Antibody Fv variants against a bacterial DUF5615 protein

The target is a bacterial DUF5615 domain-containing protein. Its modelled binding site spans strands, helices and loops, and mixes hydrophobic with charged side chains. All structures and binding outcomes here are computed rather than measured.

Target sequence: MKPRFLLDENINRAIQRQLRRQHPSLEVLAVGDPGAPPSGTSDPDILNWIEENSYLLVTENRSTIPAHLSDHFASGRHIPGLFWVRPGAGVGRIIEELHLIWLASATEEYRDRTLFIPLD

Starting Fv sequence: VH: EVQLVQSGAEVKKPGSSVKVSCKASGGSFSNSDISWVRQAPGQGLEWMGVIILIRGTANYAQKFQGRVTITADESTSTAYMELSSLRSEDTAVYYCARSENFISAFEYWGQGTLVTVSS VL: NFMLTQPHSVSESPGKTVTISCTRSSGEIDELFIQWYQQRPGSAPTTVIYENKYRPSGVPDRFSGSIDSSSNSASLTISGLKTEDEADYYCQSFDMDSEVTVFGGGTKLTVL

Predicted starting complex, target first:
């Protein structure tokens, strides 16, 4: 299955718009979109949602997700994958990285993984 | 069950290089991170760097930047750590250790490789 | 980068409780997880606590981990202390800003 991305509500929406424009076949939702978790959805509920719907989470949230991820795994649950956006990363570099991930990967490759993006 | 088996002990002269191997068996090799951690005699654990196998990229502790190179060969499920310009203070036991993520503990450790640097 | 500071050594009698501290020098202790390792002489480290408070299978429930935000520290607590608990103990965390692993300096536990 090709990767599908859920952008956390604090991710710059220009990323979503440019991904959709440049790569119409790439599936990307943002928190608050129709069919995505509503704005203000808690971290545990986000983690449950991505598991149930097979979305890779893209987030800047380094403060609260780690503890919730620990609890999520301890309860026997899993995630399709999670990408941490590096502070100060340029929008264009993030777009390029997500597109490369989409081109080169299957969703299953990132199960229970957390990785920084962009690579550099 | 995951096992990490390292290459044997080495004696090196100052100024030379050493390359230690870490062969993984069991589990998915590419679905993990392999770190290198050393321990000088009577001293604590010192992290040297990691290779993130799914991305094929390495990251190094600042202290070792420019002297250490961490690589992997997926066809043999083996990670390597090469340390150059060896000094007597590089005498240590070198461990490889596996984790699933940078937020996770090192769940599996190699047996350690003693590298002795002496003239 | 931050540092993790541990006492150099602690000692206690069999059957008693010991606590080993791990204090973070800058930034907040709960920013990312604290792991704890036991290392017996001549052996590789083994995990006794992961992700602040969880025990791997096979680790006795007399080992526990905790976080204290007010002192900016983590603690490993060993109750019902046994002579086989005599080992070196290391805390470990990750610095998300520099993307490096940080170990504490280690604590030698002596069971007298």
């Amino acid at each position: 299955m090709k990767p599908r991305f859920l952008l956390d509500e604090n991710i710059n929406r220009a990323i979503q718009r440019q991904l959709r424009r440049q790569h119409p076949s790439l599936e990307v939702l943002a928190v608050g979109d129709p069919g995505a978790p509503p704005s203000g959805t808690s971290d545990p509920d986000i983690l449950n949602w991505i598991e149930e719907n097979s979305y890779l989470l893209v987030t800047e949230n380094r403060s609260t997700i780690p503890a919730h991820l620990s609890d999520h795994f301890a309860s026997g649950r899993h995630i399709p994958g999670l990408f941490w956006v590096r502070p100060g990363a340029g929008v264009g570099r993030i777009i390029e990285e997500l597109h490369l991930i989409w081109l080169a990967s299957a969703t299953e490759e990132y199960r229970d993984r957390t990785l920084f993006i962009p690579l550099d | 069950e995951v096992q990490l088996v390292q290459s044997g002990a080495e004696v090196k002269k100052p100024g030379s290089s050493v390359k230690v191997s870490c062969k993984a068996s069991g589990g998915s090799f590419s679905n993990s991170d392999i770190s290198w951690v050393r321990q000088a005699p009577g001293q604590g654990l010192e992290w040297m760097g990691v290779i993130i196998l799914i991305r094929g990229t390495a990251n190094y502790a600042q202290k070792f930047q420019g002297r250490v190179t961490i690589t992997a060969d997926e066809s043999t499920s083996t990670a390597y750590m090469e340390l150059s310009s060896l000094r007597s203070e590089d005498t240590a036991v070198y461990y490889c250790a596996r984790s699933e993520n940078f937020i996770s503990a090192f769940e599996y450790w190699g047996q350690g490789t003693l590298v002795t640097v002496s003239s | 980068n931050f540092m993790l500071t541990q006492p150099h050594s602690v000692s206690e009698s069999p059957g008693k409780t010991v606590t080993i501290s791990c204090t973070r020098s800058s930034g907040e202790i709960d920013e990312l997880f604290i792991q704890w390792y036991q290392q017996r002489p001549g052996s590789a480290p083994t995990t006794v606590i992961y992700e602040n408070k969880y025990r791997p299978s096979g680790v006795p429930d007399r080992f526990s981990g905790s976080i204290d935000s007010s002192s900016n520290s983590a603690s490993l607590t060993i109750s019902g202390l046994k002579t086989e608990d005599e080992a070196d103990y290391y805390c470990q965390s990750f610095d998300m800003d520099s993307e490096v692993t940080v170990f504490g300096g280690g604590t030698k536990l002596t069971v007298l």

Numbering is sequential along each chain and follows no antibody scheme. Binder residues are marked VH or VL, and unmarked residues belong to the target. Each step mutates the template, the best design so far.

Step 1 combines VH S32K and VH D33N in CDR-H1. The serine only grazes R113, while the aspartate forms a salt bridge with it. One would expect the variant to bind far more weakly than the template. It has no reliable modelled pose. Loss of the salt bridge is a plausible cause, but neither mutation is tested alone.

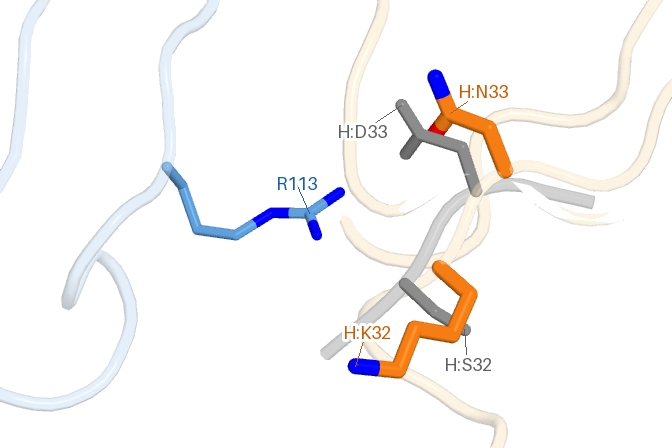
VH S32K and VH D33N beside R113, with old side chains gray, new ones orange and target residues blue. Dashes in these pictures mark polar contacts in a single prediction; the text follows the consensus of the predictions, so the two can differ.

Step 2 introduces VH E100Q in CDR-H3, where the glutamate's backbone hydrogen-bonds to R113. Predicted binding improves greatly, and the variant becomes the template. The backbone bond persists, and VH R55 gains a hydrogen bond to the F116 backbone. The unchanged local contact does not explain so large a gain.

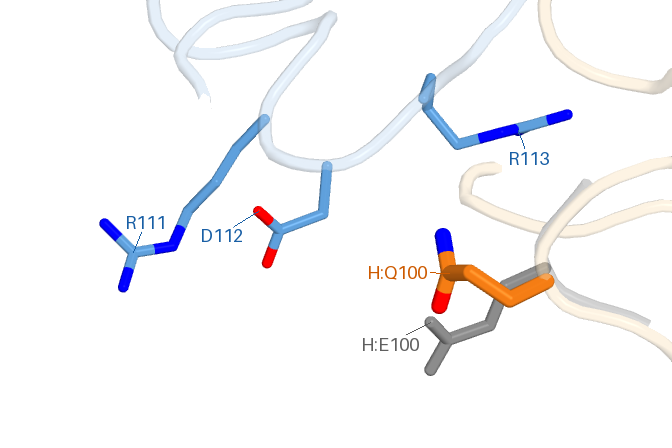
VH E100Q with R111, D112 and R113.

Step 3 makes VL M96I in CDR-L3. The methionine lies against R62, W84 and F116, and its backbone hydrogen-bonds to R62. Of the two designs, the template is by far the better predicted binder. Isoleucine loses W84 and the hydrogen bond, suggesting that a shorter, branched side chain fits poorly.

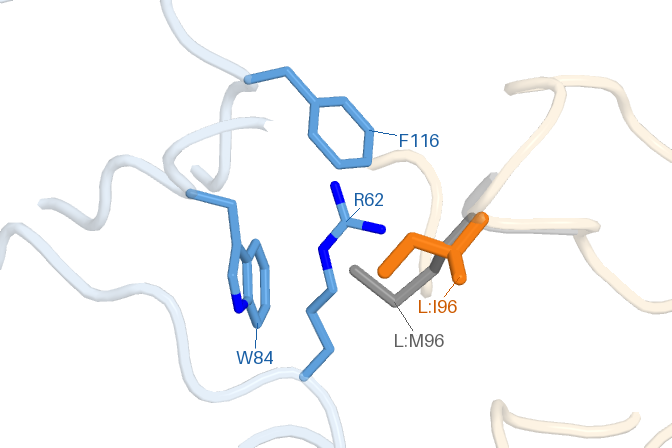
VL M96I with R62, W84 and F116.

Step 4, VL E99D, shortens a CDR-L3 glutamate that forms a salt bridge with R86 and rests on F116. The modelled interface binds far worse. Aspartate keeps the salt bridge but loses F116, so charge alone appears insufficient.

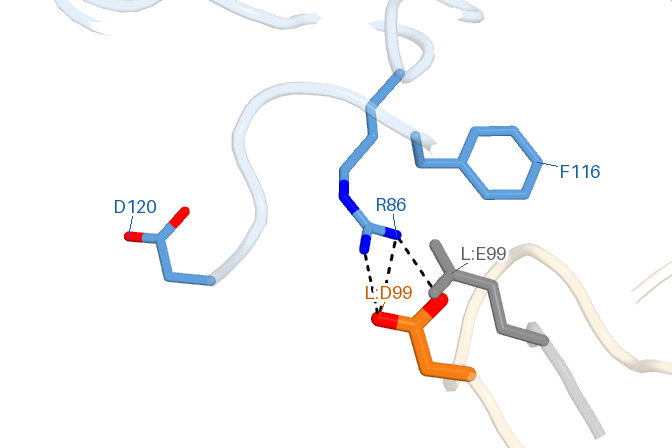
VL E99D with R86, F116 and D120.

Step 5 introduces VH R55W in CDR-H2. The arginine pairs with E97, contacts L115 and L119, and hydrogen-bonds to the F116 backbone. The predicted outcome is an improvement, and the mutation is carried forward. Tryptophan gives up the polar bonds and lies against F83, I101, L115, I117 and L119. Its broad ring probably covers this hydrophobic patch better.

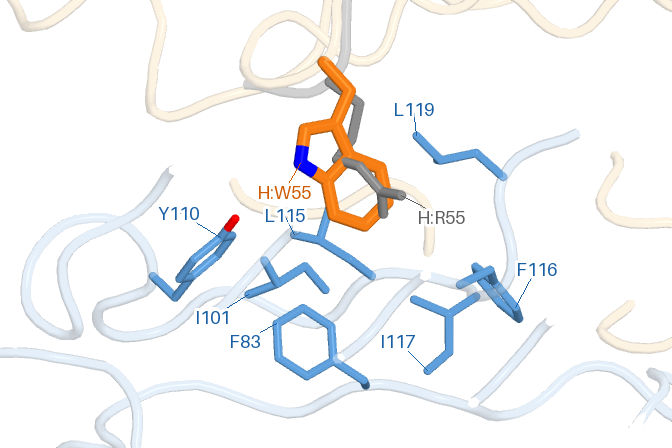
VH R55W with F83, I101, L115, I117 and L119.

Step 6, VL M96Y, replaces the methionine that contacts R62, W84 and F116. The complex is predicted to form far less readily. Tyrosine only skims R62, P66 and F116, perhaps because a rigid ring cannot settle where a flexible chain does.

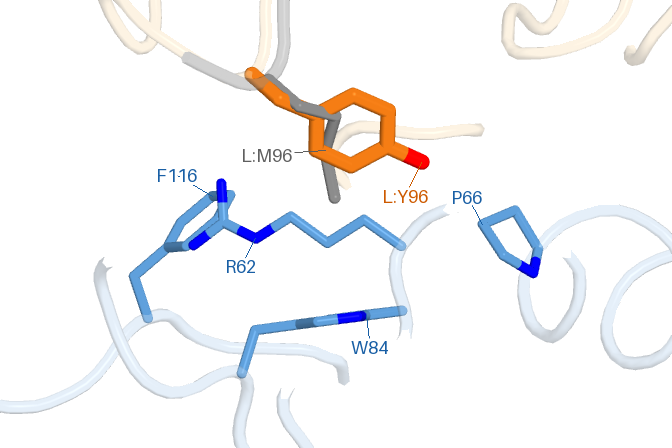
VL M96Y with R62, P66, W84 and F116.

Step 7 makes VH I103F in CDR-H3, where isoleucine touches F116. One would expect the variant to bind about as tightly as the template, which is retained. Phenylalanine contacts L69 and T114 instead, while VH F102 picks up W84 and F116. One packing arrangement seems to replace another of similar value.

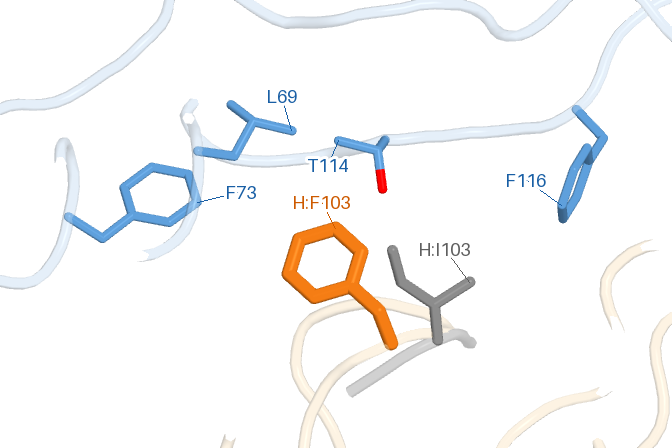
VH I103F with L69, F73, T114 and F116.

Step 8 pairs VH I52V in CDR-H2 with VL L32F in CDR-L1. The isoleucine brushes R113 and L115, and the leucine rests on P66. Computed binding is essentially unchanged, and the template stays. Both new residues keep those contacts, which suggests tolerance of these hydrophobic exchanges.

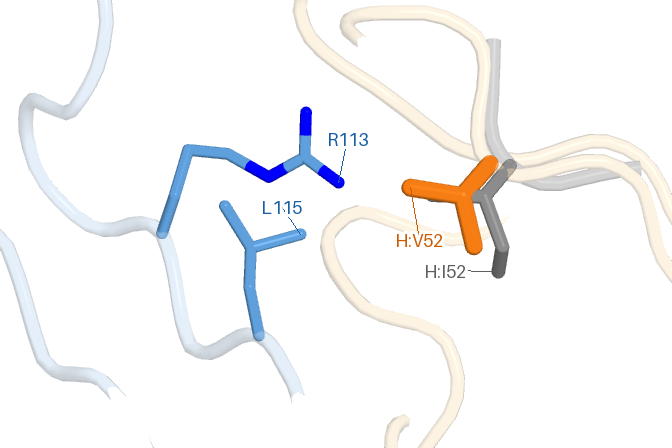
VH I52V with R113 and L115.

Step 9, VH Q100L, replaces the glutamine whose backbone bonds to R113. The better predicted binder of the two is the template. Leucine keeps that bond and adds packing against R113, while VH I103 loses F116. A polar side chain may suit these charged surroundings better.

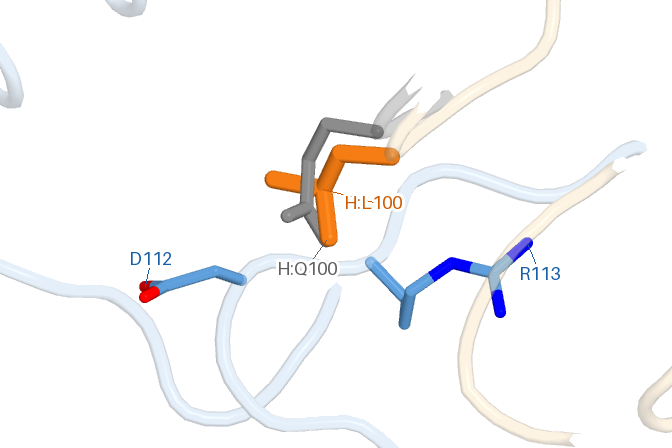
VH Q100L with D112 and R113.

Step 10 combines VH D33Y and VL E99L. The aspartate pairs with R113, and the glutamate pairs with R86 and contacts F116. The variant is predicted to bind far worse and cannot be placed reliably on the target. Removing both acidic partners is a likely cause, though their shares cannot be separated.

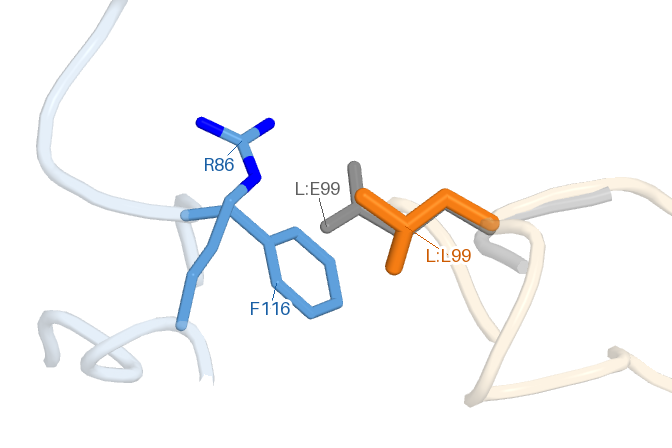
VL E99L with R86 and F116, the variant overlaid on the template's pose.

Step 11 makes VH N101D and VL L32H. The CDR-H3 asparagine hydrogen-bonds to R113 and the backbones of D112 and T114, and the leucine contacts P66. The computed outcome is a steep decline in binding. Aspartate gains a salt bridge with R113 but loses the D112 bond, and histidine makes no stable contact. Either the missing amide donor or the lost P66 packing could be responsible.

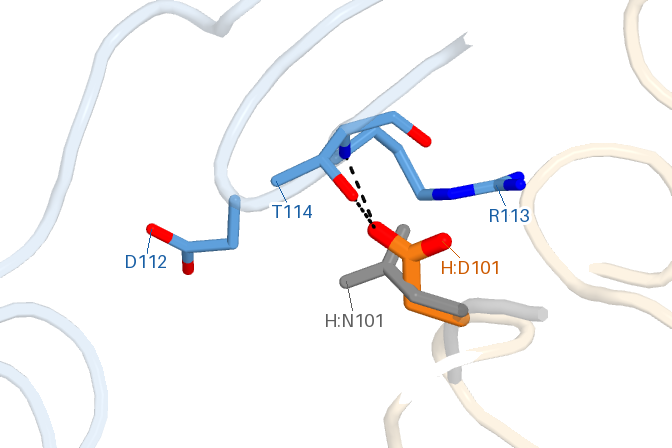
VH N101D with D112, R113 and T114.

Step 12, VL E99I, replaces the glutamate that pairs with R86 and touches F116. The complex is expected to form less readily. Isoleucine lies against both residues but cannot form the salt bridge. Together with step 4, this suggests that the position needs both charge and reach.

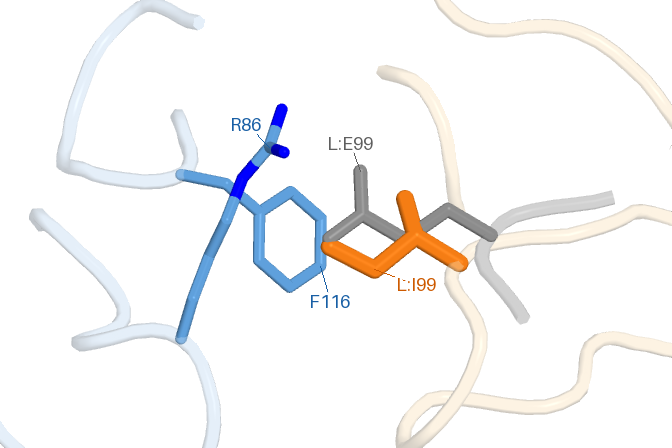
VL E99I with R86 and F116.

Step 13 introduces VL K53S in CDR-L2, where lysine makes marginal contact with D71. One would expect the variant to bind more weakly than the template. Serine has no consistent target contact, so a loose electrostatic attraction to D71 may be lost.

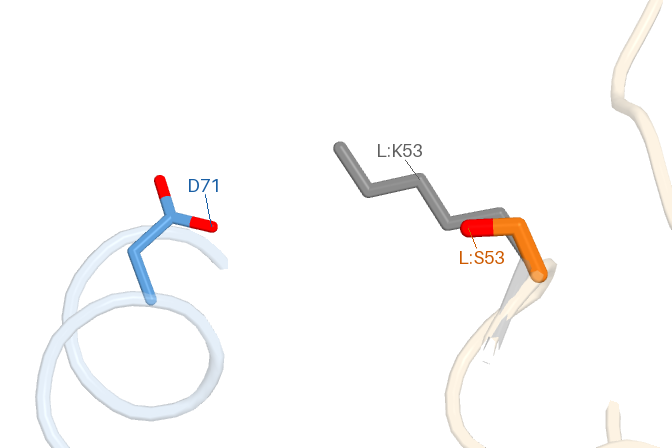
VL K53S with D71.

Step 14 combines VH F102P in CDR-H3 with VL F33L in CDR-L1. The VH phenylalanine grazes F116, and the VL phenylalanine lies on P66, A67 and S70. Predicted binding improves, and the variant becomes the template. Proline sits against F116, and leucine keeps the helix contacts. VH I103 shifts from F116 to P66, and VL K53 gains a salt bridge with D71. Proline may stiffen the loop and leucine may make room, but neither can be credited alone.

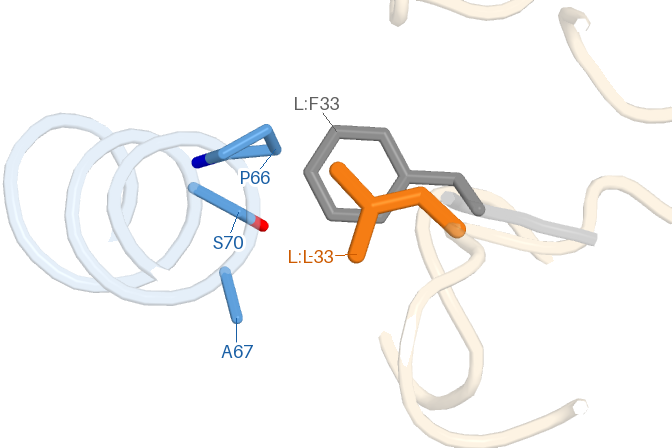
VL F33L with P66, A67 and S70.

Step 15 makes VH W55R and VH N101D. The tryptophan covers F83, Y110, L115, I117 and L119, and the asparagine bonds to D112, R113 and T114. Of the two designs, the template is much the better predicted binder. The variant has no dependable pose. Losing both hydrophobic cover and the amide could explain this, in line with steps 5 and 11.

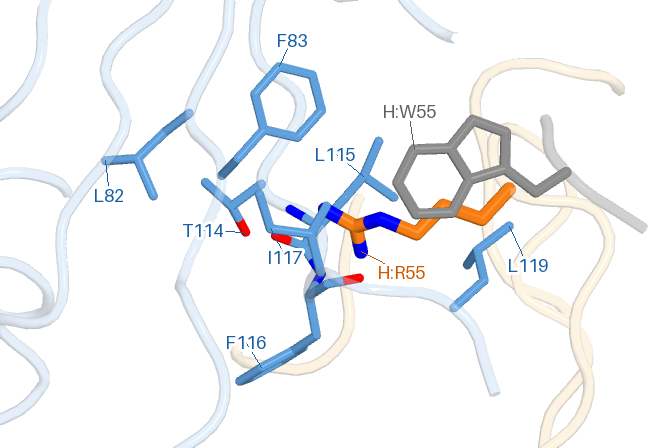
VH W55R with F83, L115, I117 and L119, the variant overlaid on the template's pose.

Step 16, VH Q100D, again replaces the glutamine whose backbone bonds to R113. The modelled interface binds about equally well, and the template is kept. The backbone bond remains. Since aspartate is tolerated in this template, charge removal alone probably does not explain step 2.

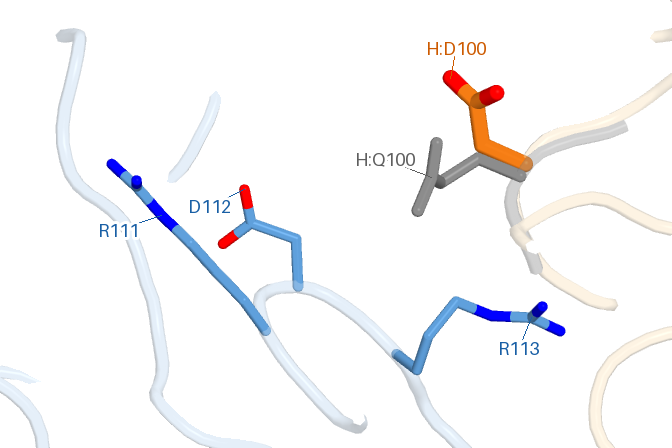
VH Q100D with R111, D112 and R113.

Step 17 pairs VH I54N with VL L33D. The CDR-H2 isoleucine contacts E109, Y110 and L115, and the leucine contacts P66, A67 and S70. The predicted outcome is a large decline. Asparagine hydrogen-bonds to R113 and the E109 backbone, and aspartate to S70, but most of the packing disappears, as do the CDR-L2 bonds to S70 and D71. The new polar contacts apparently fail to offset these combined losses.

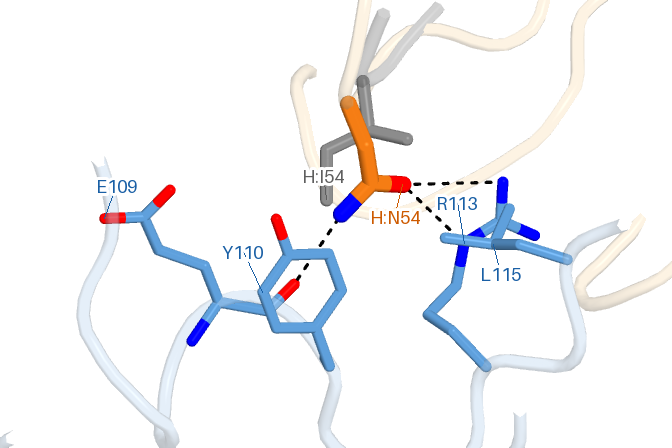
VH I54N with E109, Y110, R113 and L115.

The best design overall is the step 14 variant, which carries VH R55W, VH E100Q, VH F102P and VL F33L. Its interface is modelled with confidence, and it is predicted to bind far better than the starting Fv.

Final Fv sequence: VH: EVQLVQSGAEVKKPGSSVKVSCKASGGSFSNSDISWVRQAPGQGLEWMGVIILIWGTANYAQKFQGRVTITADESTSTAYMELSSLRSEDTAVYYCARSQNPISAFEYWGQGTLVTVSS VL: NFMLTQPHSVSESPGKTVTISCTRSSGEIDELLIQWYQQRPGSAPTTVIYENKYRPSGVPDRFSGSIDSSSNSASLTISGLKTEDEADYYCQSFDMDSEVTVFGGGTKLTVL

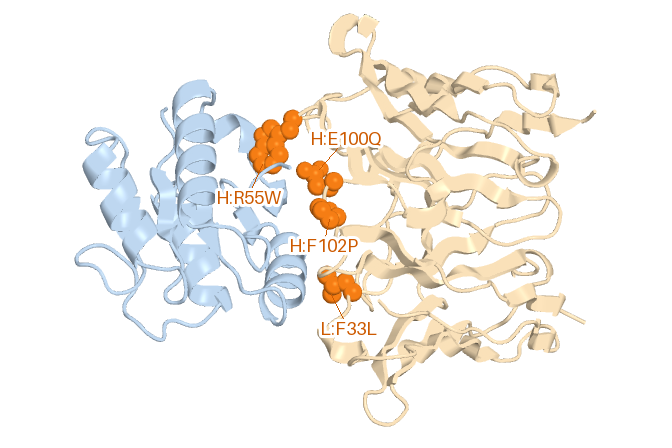
The final complex, with the target pale blue, the binder pale orange and side chains that differ from the start as orange spheres.

The predictions favor a binder that covers the target's hydrophobic strand residues and supplies polar partners around them. Tryptophan suits VH 55, over F83, L115, I117 and L119, with hydrophobic VH I54 beside it. Around R113, the favored design has an aspartate at VH 33, an asparagine at VH 101 that bonds to the target backbone, and glutamine or aspartate at VH 100 in preference to glutamate or leucine. Near F116, flexible methionine is preferred at VL 96, and glutamate at VL 99 provides both packing and a salt bridge with R86. VH P102 and VL L33 are favored as a pair, and lysine suits VL 53 near D71.

The models disfavor isoleucine or tyrosine at VL 96, a shorter or uncharged residue at VL 99, and paired mutations that remove VH D33 or VH N101 or trade hydrophobic packing for hydrogen bonds.